# Nanobody substitutions at the interface with pyocin activator protein PrtN

The target was pyocin activator protein PrtN from Burkholderiaceae, possibly a single domain of it.

Target sequence: MNTVFLLMAQFGARAVIPIEEVQKAYFSHLEVDKLLAKVSRGDIPLPVVSAERSRKSARGVHLQDLAEYIDAQRAAAVRERNQFCGLK

Starting nanobody (VHH), numbered sequentially along the chain: QVQLQESGGGLVQAGGSLRLSCAASGTTISRVISGWYRQAPGKEREFVATISSDGSTFYADSVKGRFTISRDNAKNTVYLQMNSLKPEDTAVYYCAVLDLSRPPEDYWGQGTQVTVSS

This is the structural model for those sequences.
Amino acid sequence: MNTVFLLMAQFGARAVIPIEEVQKAYFSHLEVDKLLAKVSRGDIPLPVVSAERSRKSARGVHLQDLAEYIDAQRAAAVRERNQFCGLK
Amino acid sequence: QVQLQESGGGLVQAGGSLRLSCAASGTTISRVISGWYRQAPGKEREFVATISSDGSTFYADSVKGRFTISRDNAKNTVYLQMNSLKPEDTAVYYCAVLDLSRPPEDYWGQGTQVTVSS
């Protein structure tokens, strides 16, 4: 299943998804400020962009970048499971 | 300068069919992701269907088996064939395009009304 299609169903046809919506959907265990701090120091490899025409604190994520992050996290989890179970 | 023009909406009895069209200019639909969304009165806009540049399609569960998204690259037009229409399908239907180039852009039409009477 194509992750971009799932995100278009979830968030609509939006090139940039507001960080608050991303946080609620995929990082509900973190407050937005903590999410942004983890992104800033490289702990979460998810590019965050600022909307130049928005308020100072407006941040977002390109839909394609979120799709790639989700796919990468799923692939890493599958590899870890396979190593634990002796599968490849 | 991207423009999306929907047409084909109207009033139809339950069980009937309609075909929506979305004519695009300023973008090439074979190179972007196209989709249909709908919004009923008092409800949030909801996903209906998408077609990617490679022709892959994806549908909301509520329309699977009844609606078909397609495109004609020569006419630069995306279609939504809607069969077995129900009163619950009554909504304004919007065409949308997502261009994932850099920078990525999204574009929306102004919508076409579909009304399904019982």
């Amino acid at each position: 299943m194509n992750t971009v299609f799932l995100l278009m169903a979830q968030f609509g046809a939006r090139a940039v998804i507001p960080i608050e919506e991303v946080q609620k959907a995929y990082f509900s265990h973190l407050e937005v400020d903590k999410l942004l701090a983890k992104v800033s120091r490289g702990d979460i490899p998810l590019p965050v962009v600022s909307a130049e025409r928005s308020r100072k604190s407006a941040r977002g994520v390109h839909l394609q970048d979120l799709a790639e992050y989700i796919d990468a996290q799923r692939a890493a989890a599958v590899r870890e499971r396979n190593q634990f179970c002796g599968l490849k | 300068q991207v423009q999306l023009q929907e047409s084909g909406g109207g009033l139809v009895q339950a069980g009937g069919s309609l075909r929506l069209s979305c004519a695009a200019s300023g973008t090439t639909i074979s190179r972007v992701i196209s989709g249909w969304y709908r919004q009923a009165p008092g409800k949030e806009r909801e996903f209906v269907a998408t077609i990617s540049s490679d022709g892959s399609t994806f549908y909301a569960d509520s329309v699977k088996g009844r609606f078909t998204i397609s495109r004609d690259n020569a006419k630069n037009t995306v279609y939504l064939q809607m069969n077995s229409l129900k009163p619950e399908d009554t909504a304004v239907y919007y065409c949308a395009v997502l261009d994932l180039s850099r920078p990525p852009e999204d574009y929306w039409g102004q919508g076409t009304q579909v009304t399904v009477s019982s």

All structures and changes in binding were predicted computationally, and none was confirmed by measurement.

## Contacts along the target's N-terminal helix

The first mutant combined I33R in CDR1, T50S and S52T in CDR2, and L100Q in CDR3. In the starting nanobody, I33 touched target M8, T50 touched F5 and M8, S52 touched F5, and L100 reached V4 and Q64. The bottom line for this combination was much poorer predicted binding, and the starting design remained the parent sequence. The mutant could not be placed reliably on the target. Putting charged or polar groups against a largely nonpolar surface may have been costly, but no single substitution could be blamed.

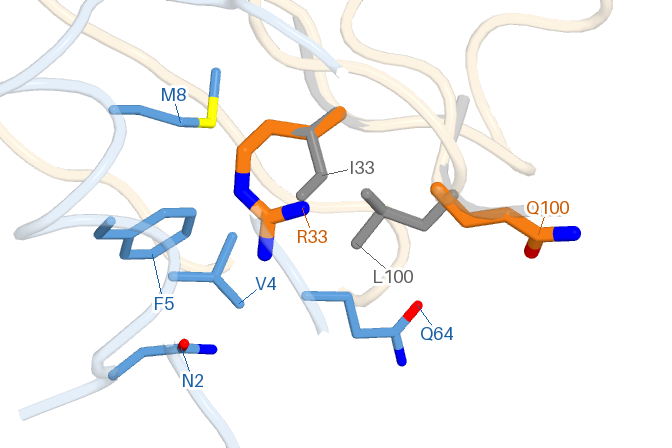
I33R and L100Q overlaid on the parent pose near target V4, F5, M8 and Q64, with old side chains in gray, new ones in orange and target residues in blue. The close-ups each come from a single predicted structure, whose polar contacts are dashed; some don't hold up in repeat predictions, and the text doesn't count them.

F58Y added a hydroxyl to a CDR2 ring that lay against target M1, F5, L6 and A9. In summary, the predicted direction of binding was downward, and the parent was kept. No dependable model of the complex emerged. The hydroxyl may have been awkward to accommodate in this particular background, although there were no contacts from which to judge.

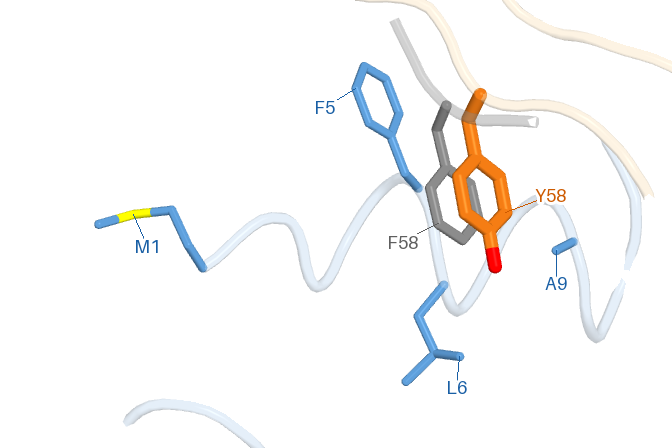
F58Y beside target M1, F5, L6 and A9.

The next mutant carried I33V, T57I, F58V and A96L. Binder I33 had rested on target M8 and F58 on M1, F5, L6 and A9, while T57 only grazed F5 and A96 only grazed A13. This variant was predicted to bind far worse and was set aside. Its position on the target was uncertain. Shrinking two hydrophobic contact residues plausibly weakened the fit, though the larger side chains at 57 and 96 could also have contributed.

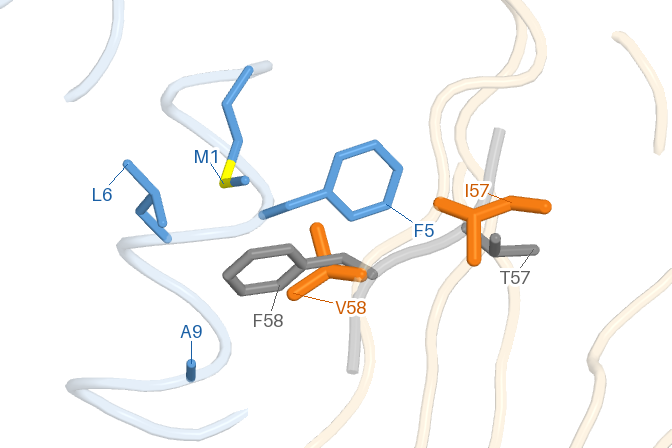
F58V and T57I near target M1, F5, L6 and A9.

I33F replaced the CDR1 isoleucine that touched target M8 with an aromatic residue. Checked in silico, it looked like an upgrade, and it became the parent sequence. F33 retained M8 and also reached V4 and F5. The broad ring probably covered more of the hydrophobic face of the helix than isoleucine could.

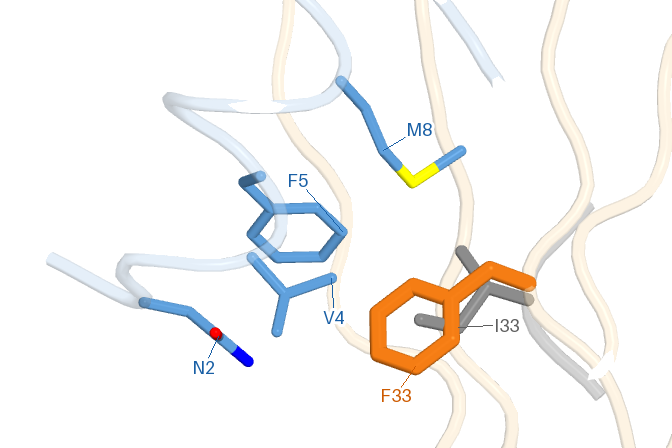
I33F with target N2, V4, F5 and M8.

F58Y was then tested in the F33 background, where binder F58 contacted target M1, F5 and L6. The net prediction was that binding was essentially unaffected, so the parent retained phenylalanine. Y58 touched the same residues, suggesting that the ring supplied the contact and the hydroxyl added little. The contacts did not explain why the same substitution had fared worse earlier.

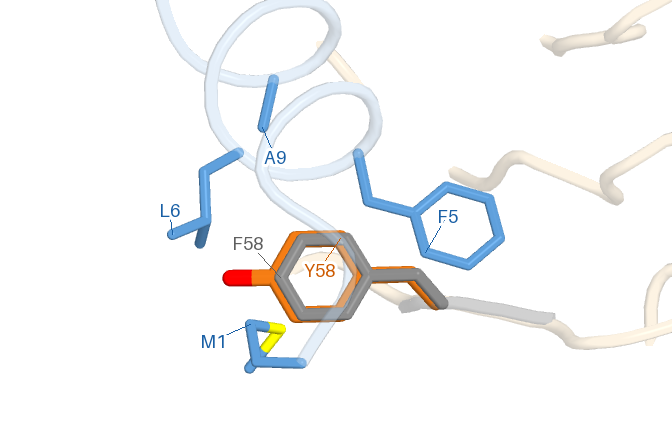
F58Y and the neighboring target residues M1, F5, L6 and A9.

## CDR3 and the edge of CDR2

D106E lengthened an acidic CDR3 side chain by one methylene. Binder D106 sat against target A13 and R14 and formed a hydrogen bond to the backbone of A15. The computed direction of binding was sharply downward, and the substitution was not retained. The model gave no trustworthy binding orientation. Because the charge was unchanged, the result suggested that this target loop needed the short reach and particular geometry of aspartate.

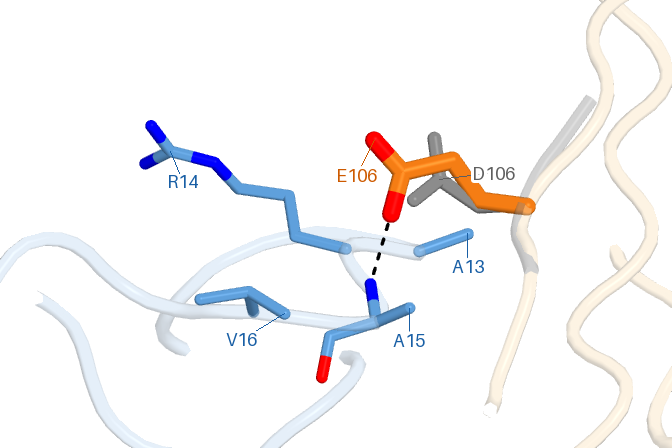
D106E beside target A13, R14, A15 and V16.

P104Q altered a CDR3 proline that contacted target A15 and H62. According to the prediction, this variant bound far worse, leaving the parent unchanged. Its placement could not be resolved with confidence. Proline offers a compact nonpolar surface and restricts the backbone, so a flexible, polar glutamine may have disturbed both the contact and the shape of the loop.

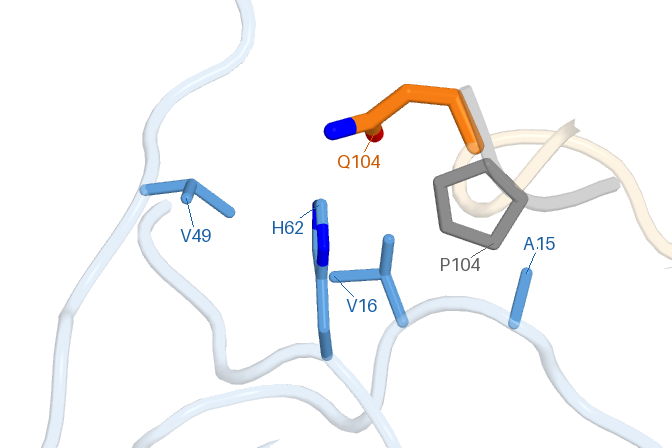
P104Q overlaid on the parent pose near target A15, V16, V49 and H62.

S56F introduced a large ring at a CDR2 serine that touched target F5. Evaluated in silico, it appeared to be a downgrade and was dropped. F56 still touched F5 but gained no new partner. The extra hydrophobic bulk apparently found little to cover here, although the contacts alone did not account for the decline.

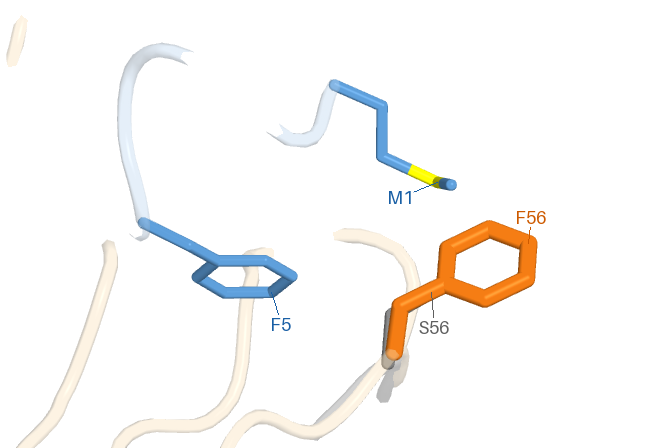
S56F with target M1 and F5.

D106G removed the side chain from the binder residue that met target A13 and R14 and hydrogen-bonded to the A15 backbone. The result was much poorer predicted binding, and aspartate stayed. No reliable pose was obtained. Glycine lacks the carboxylate and loosens the backbone, either of which could have mattered. Together with D106E, this suggested that neither charge alone nor small size could stand in for aspartate.

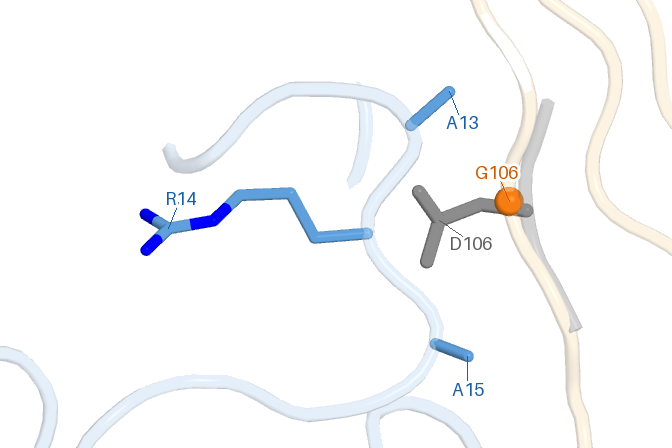
D106G overlaid on the parent pose beside target A13, R14 and A15.

## The CDR2 face and the CDR3 loop

T50L replaced a small, partly polar CDR2 residue that lay against target F5 and M8. Predicted binding moved upward, and L50 joined F33 in the parent sequence. Leucine contacted the same target residues as threonine had. The gain therefore probably came from a better chemical match, with an entirely nonpolar side chain now facing an aromatic ring and a methionine.

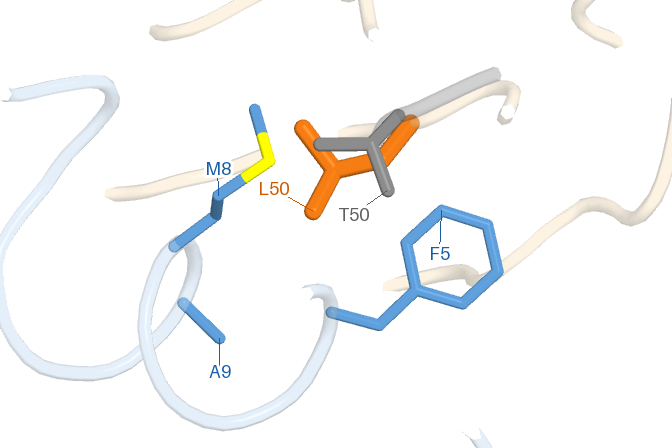
T50L near target F5, M8 and A9.

F58Y was examined again with F33 and L50 in place, a background in which binder F58 touched target F5 and L6. The variant was expected to bind about as well as the parent and was not adopted. Y58 kept those contacts and added M1. Reaching the very end of the target chain apparently brought little benefit.

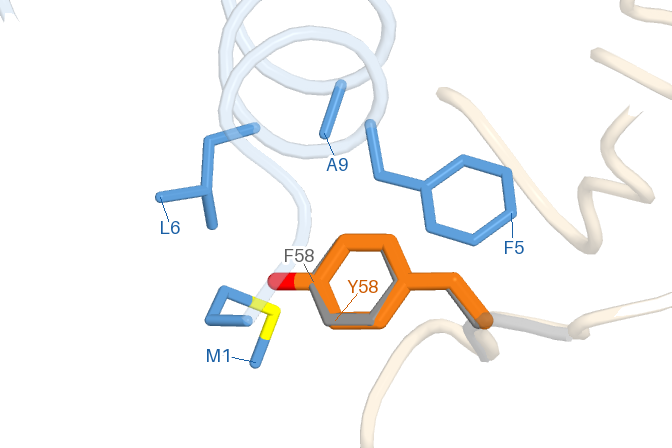
F58Y shown with target M1, F5, L6 and A9.

The following mutant paired F58Y with S101R, R102P and E105S in CDR3. Binder F58 contacted target F5 and L6, S101 and R102 had no persistent partners, and E105 only brushed A15. On computational assessment this looked like an upgrade, and all four substitutions entered the parent sequence. Y58 still met F5 and L6, R101 and P102 made no stable contact, and S105 remained marginal at A15. Binder P104 lost its contact with A15, so the contacts did not explain the gain. As F58Y alone had been neutral in this background, the CDR3 changes probably contributed, perhaps through loop shape or the removal of a negative charge, but their effects were not separated.

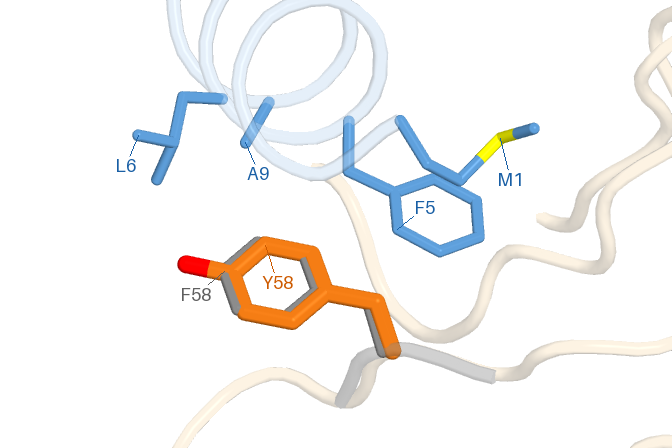
The F58Y substitution of this mutant, beside target M1, F5, L6 and A9.

Y58G removed the binder ring that covered target F5 and L6. The overall prediction was poorer binding, and tyrosine was kept. G58 only skimmed F5 and no longer reached L6, while binder S56 also lost contact with F5. The ring thus seemed both to cover the helix and to help keep the neighboring part of CDR2 against it.

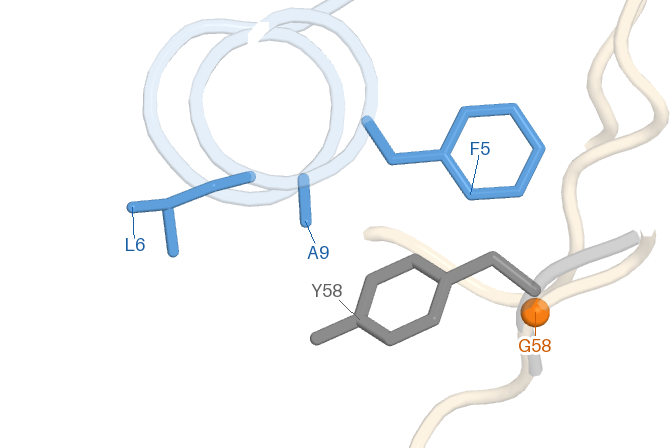
Y58G with target F5, L6 and A9.

## CDR2 and CDR3 at the target helix and adjoining loop

L50E, S52G and D54S in CDR2 were combined with P104F in CDR3. In the parent, L50 touched target F5 and M8, S52 touched F5, D54 had no lasting contact, and P104 touched H62. Predicted binding went steeply downward, and none of the substitutions was carried forward. The complex could not be modelled with confidence. A carboxylate facing F5 and M8 and the loss of the CDR3 proline were both plausible causes, but this mutant could not distinguish them from each other or from the remaining changes.

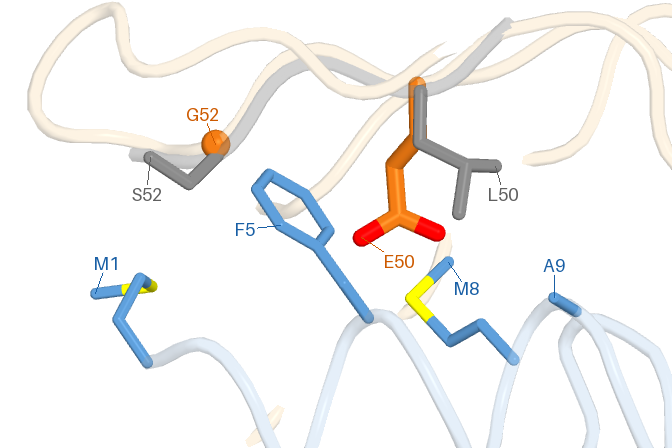
L50E and S52G overlaid on the parent pose near target M1, F5, M8 and A9.

D106Y placed an aromatic side chain at the binder position that contacted target A13 and R14 and hydrogen-bonded to the backbone of A15. This variant was predicted to bind far worse, so D106 was retained. No convincing pose was found. With a longer acid, glycine and a bulky ring all poorly tolerated, the likeliest reading was a specific need for aspartate's combination of size and hydrogen-bonding chemistry.

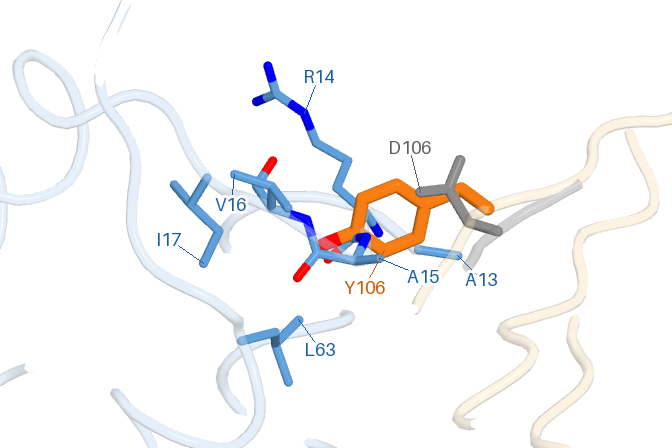
D106Y overlaid on the parent pose near target A13, R14, A15, V16, I17 and L63.

L98Y enlarged a CDR3 leucine that sat among target M8, A15 and L63. Checked in silico, it looked like a major downgrade and was discarded. The binding orientation was again uncertain. Leucine occupied a nonpolar junction between separate segments of the target, where tyrosine may have been too long or left its hydroxyl without a partner.

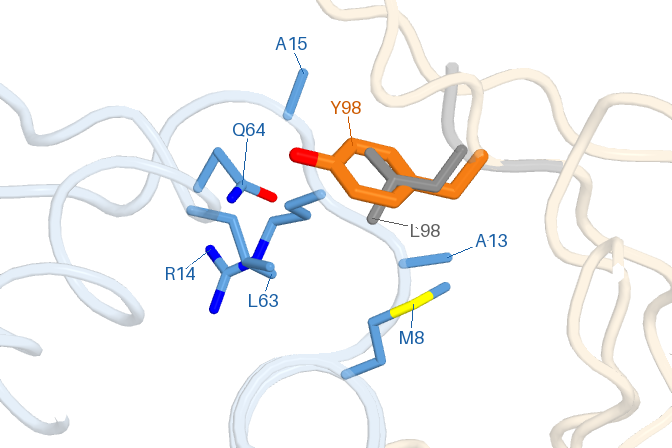
L98Y among target M8, A13, R14, A15, L63 and Q64.

## The patch around target F5

F33V shortened the CDR1 residue that spanned target V4, F5 and M8. The bottom line was weaker predicted binding, and the parent kept F33. V33 touched F5 and M8 but fell short of V4. Isoleucine had also missed V4, supporting the inference that the reach and area of the phenylalanine ring were useful here.

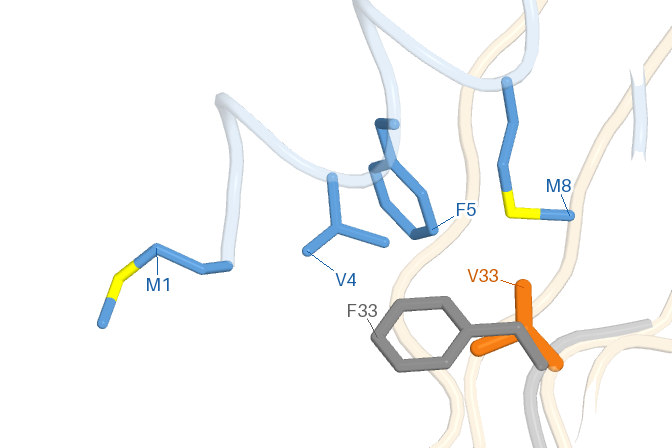
F33V with target M1, V4, F5 and M8.

L50V trimmed the binder side chain facing target F5 and M8. Predicted binding showed no clear movement in either direction, and leucine remained. V50 preserved the contacts with F5 and M8. Valine resembles the original threonine in shape but lacks its hydroxyl, so nonpolar character probably mattered more than length at this position.

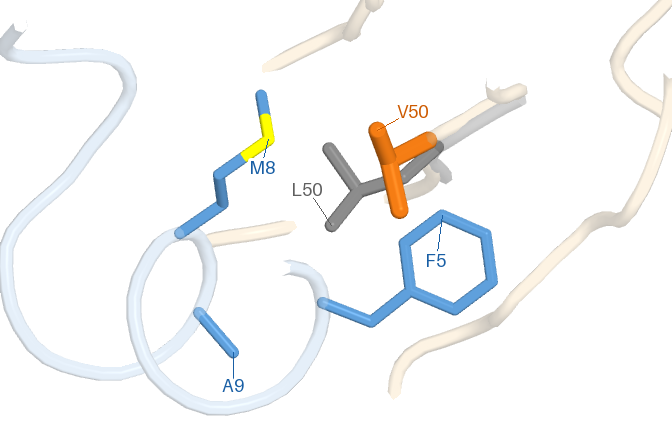
L50V beside target F5, M8 and A9.

S52A removed the hydroxyl from a CDR2 serine that touched target F5. The variant was expected to bind about equally well, and the parent was left as it was. A52 still contacted F5, although binder S56 no longer did. Neither the hydroxyl at 52 nor the contact from S56 appeared to be essential.

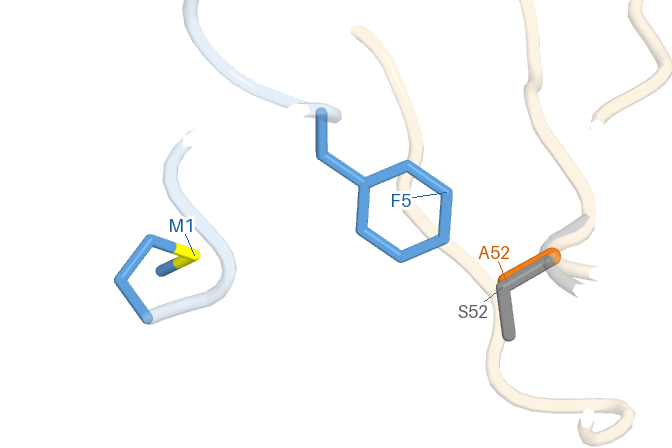
S52A with target M1 and F5.

## The resulting interface

The best design carried I33F, T50L, F58Y, S101R, R102P and E105S. It was predicted to bind far better than the starting nanobody, with moderate confidence in the modelled interface.

Final sequence: QVQLQESGGGLVQAGGSLRLSCAASGTTISRVFSGWYRQAPGKEREFVALISSDGSTYYADSVKGRFTISRDNAKNTVYLQMNSLKPEDTAVYYCAVLDLRPPPSDYWGQGTQVTVSS

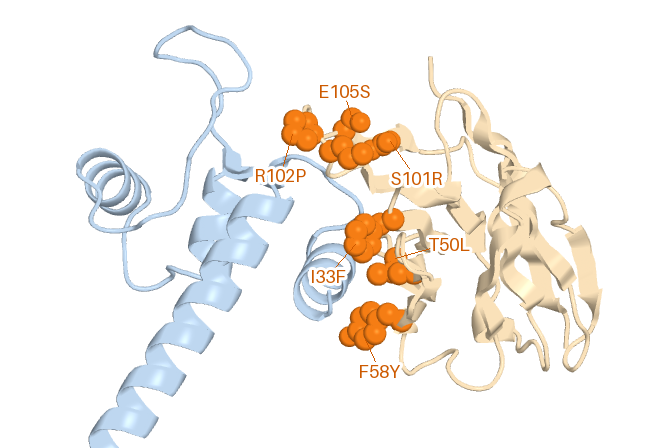
The whole final complex, with the target in pale blue, the binder in pale orange and side chains that differ from the start as orange spheres.

The predictions favored hydrophobic coverage of the target helix at V4, F5, L6 and M8. On the binder, this meant phenylalanine at 33, leucine or valine at 50, and an aromatic ring at 58, where tyrosine matched phenylalanine once F33 was present. Small residues sufficed at 52 and 56. In CDR3, the models favored keeping L98 against target M8, A15 and L63, P104 against H62, and D106 beside R14 with its hydrogen bond to the A15 backbone. R101, P102 and S105 were supported only as a group, together with Y58.

Binder L100 also met target V4 and Q64. In the framework, F47 touched A9, Y37 hydrogen-bonded to the backbone of M8 and A13, and W108 to that of A13. None of these binder residues was varied alone, so their importance rested on the modelled contacts.

The predictions argued against shrinking the rings at binder positions 33 and 58, introducing phenylalanine at 56 or tyrosine at 98, exchanging P104 for glutamine, or replacing D106, even with glutamate. Charged residues facing target F5 and M8 also looked unfavorable, although they were tested only alongside other substitutions.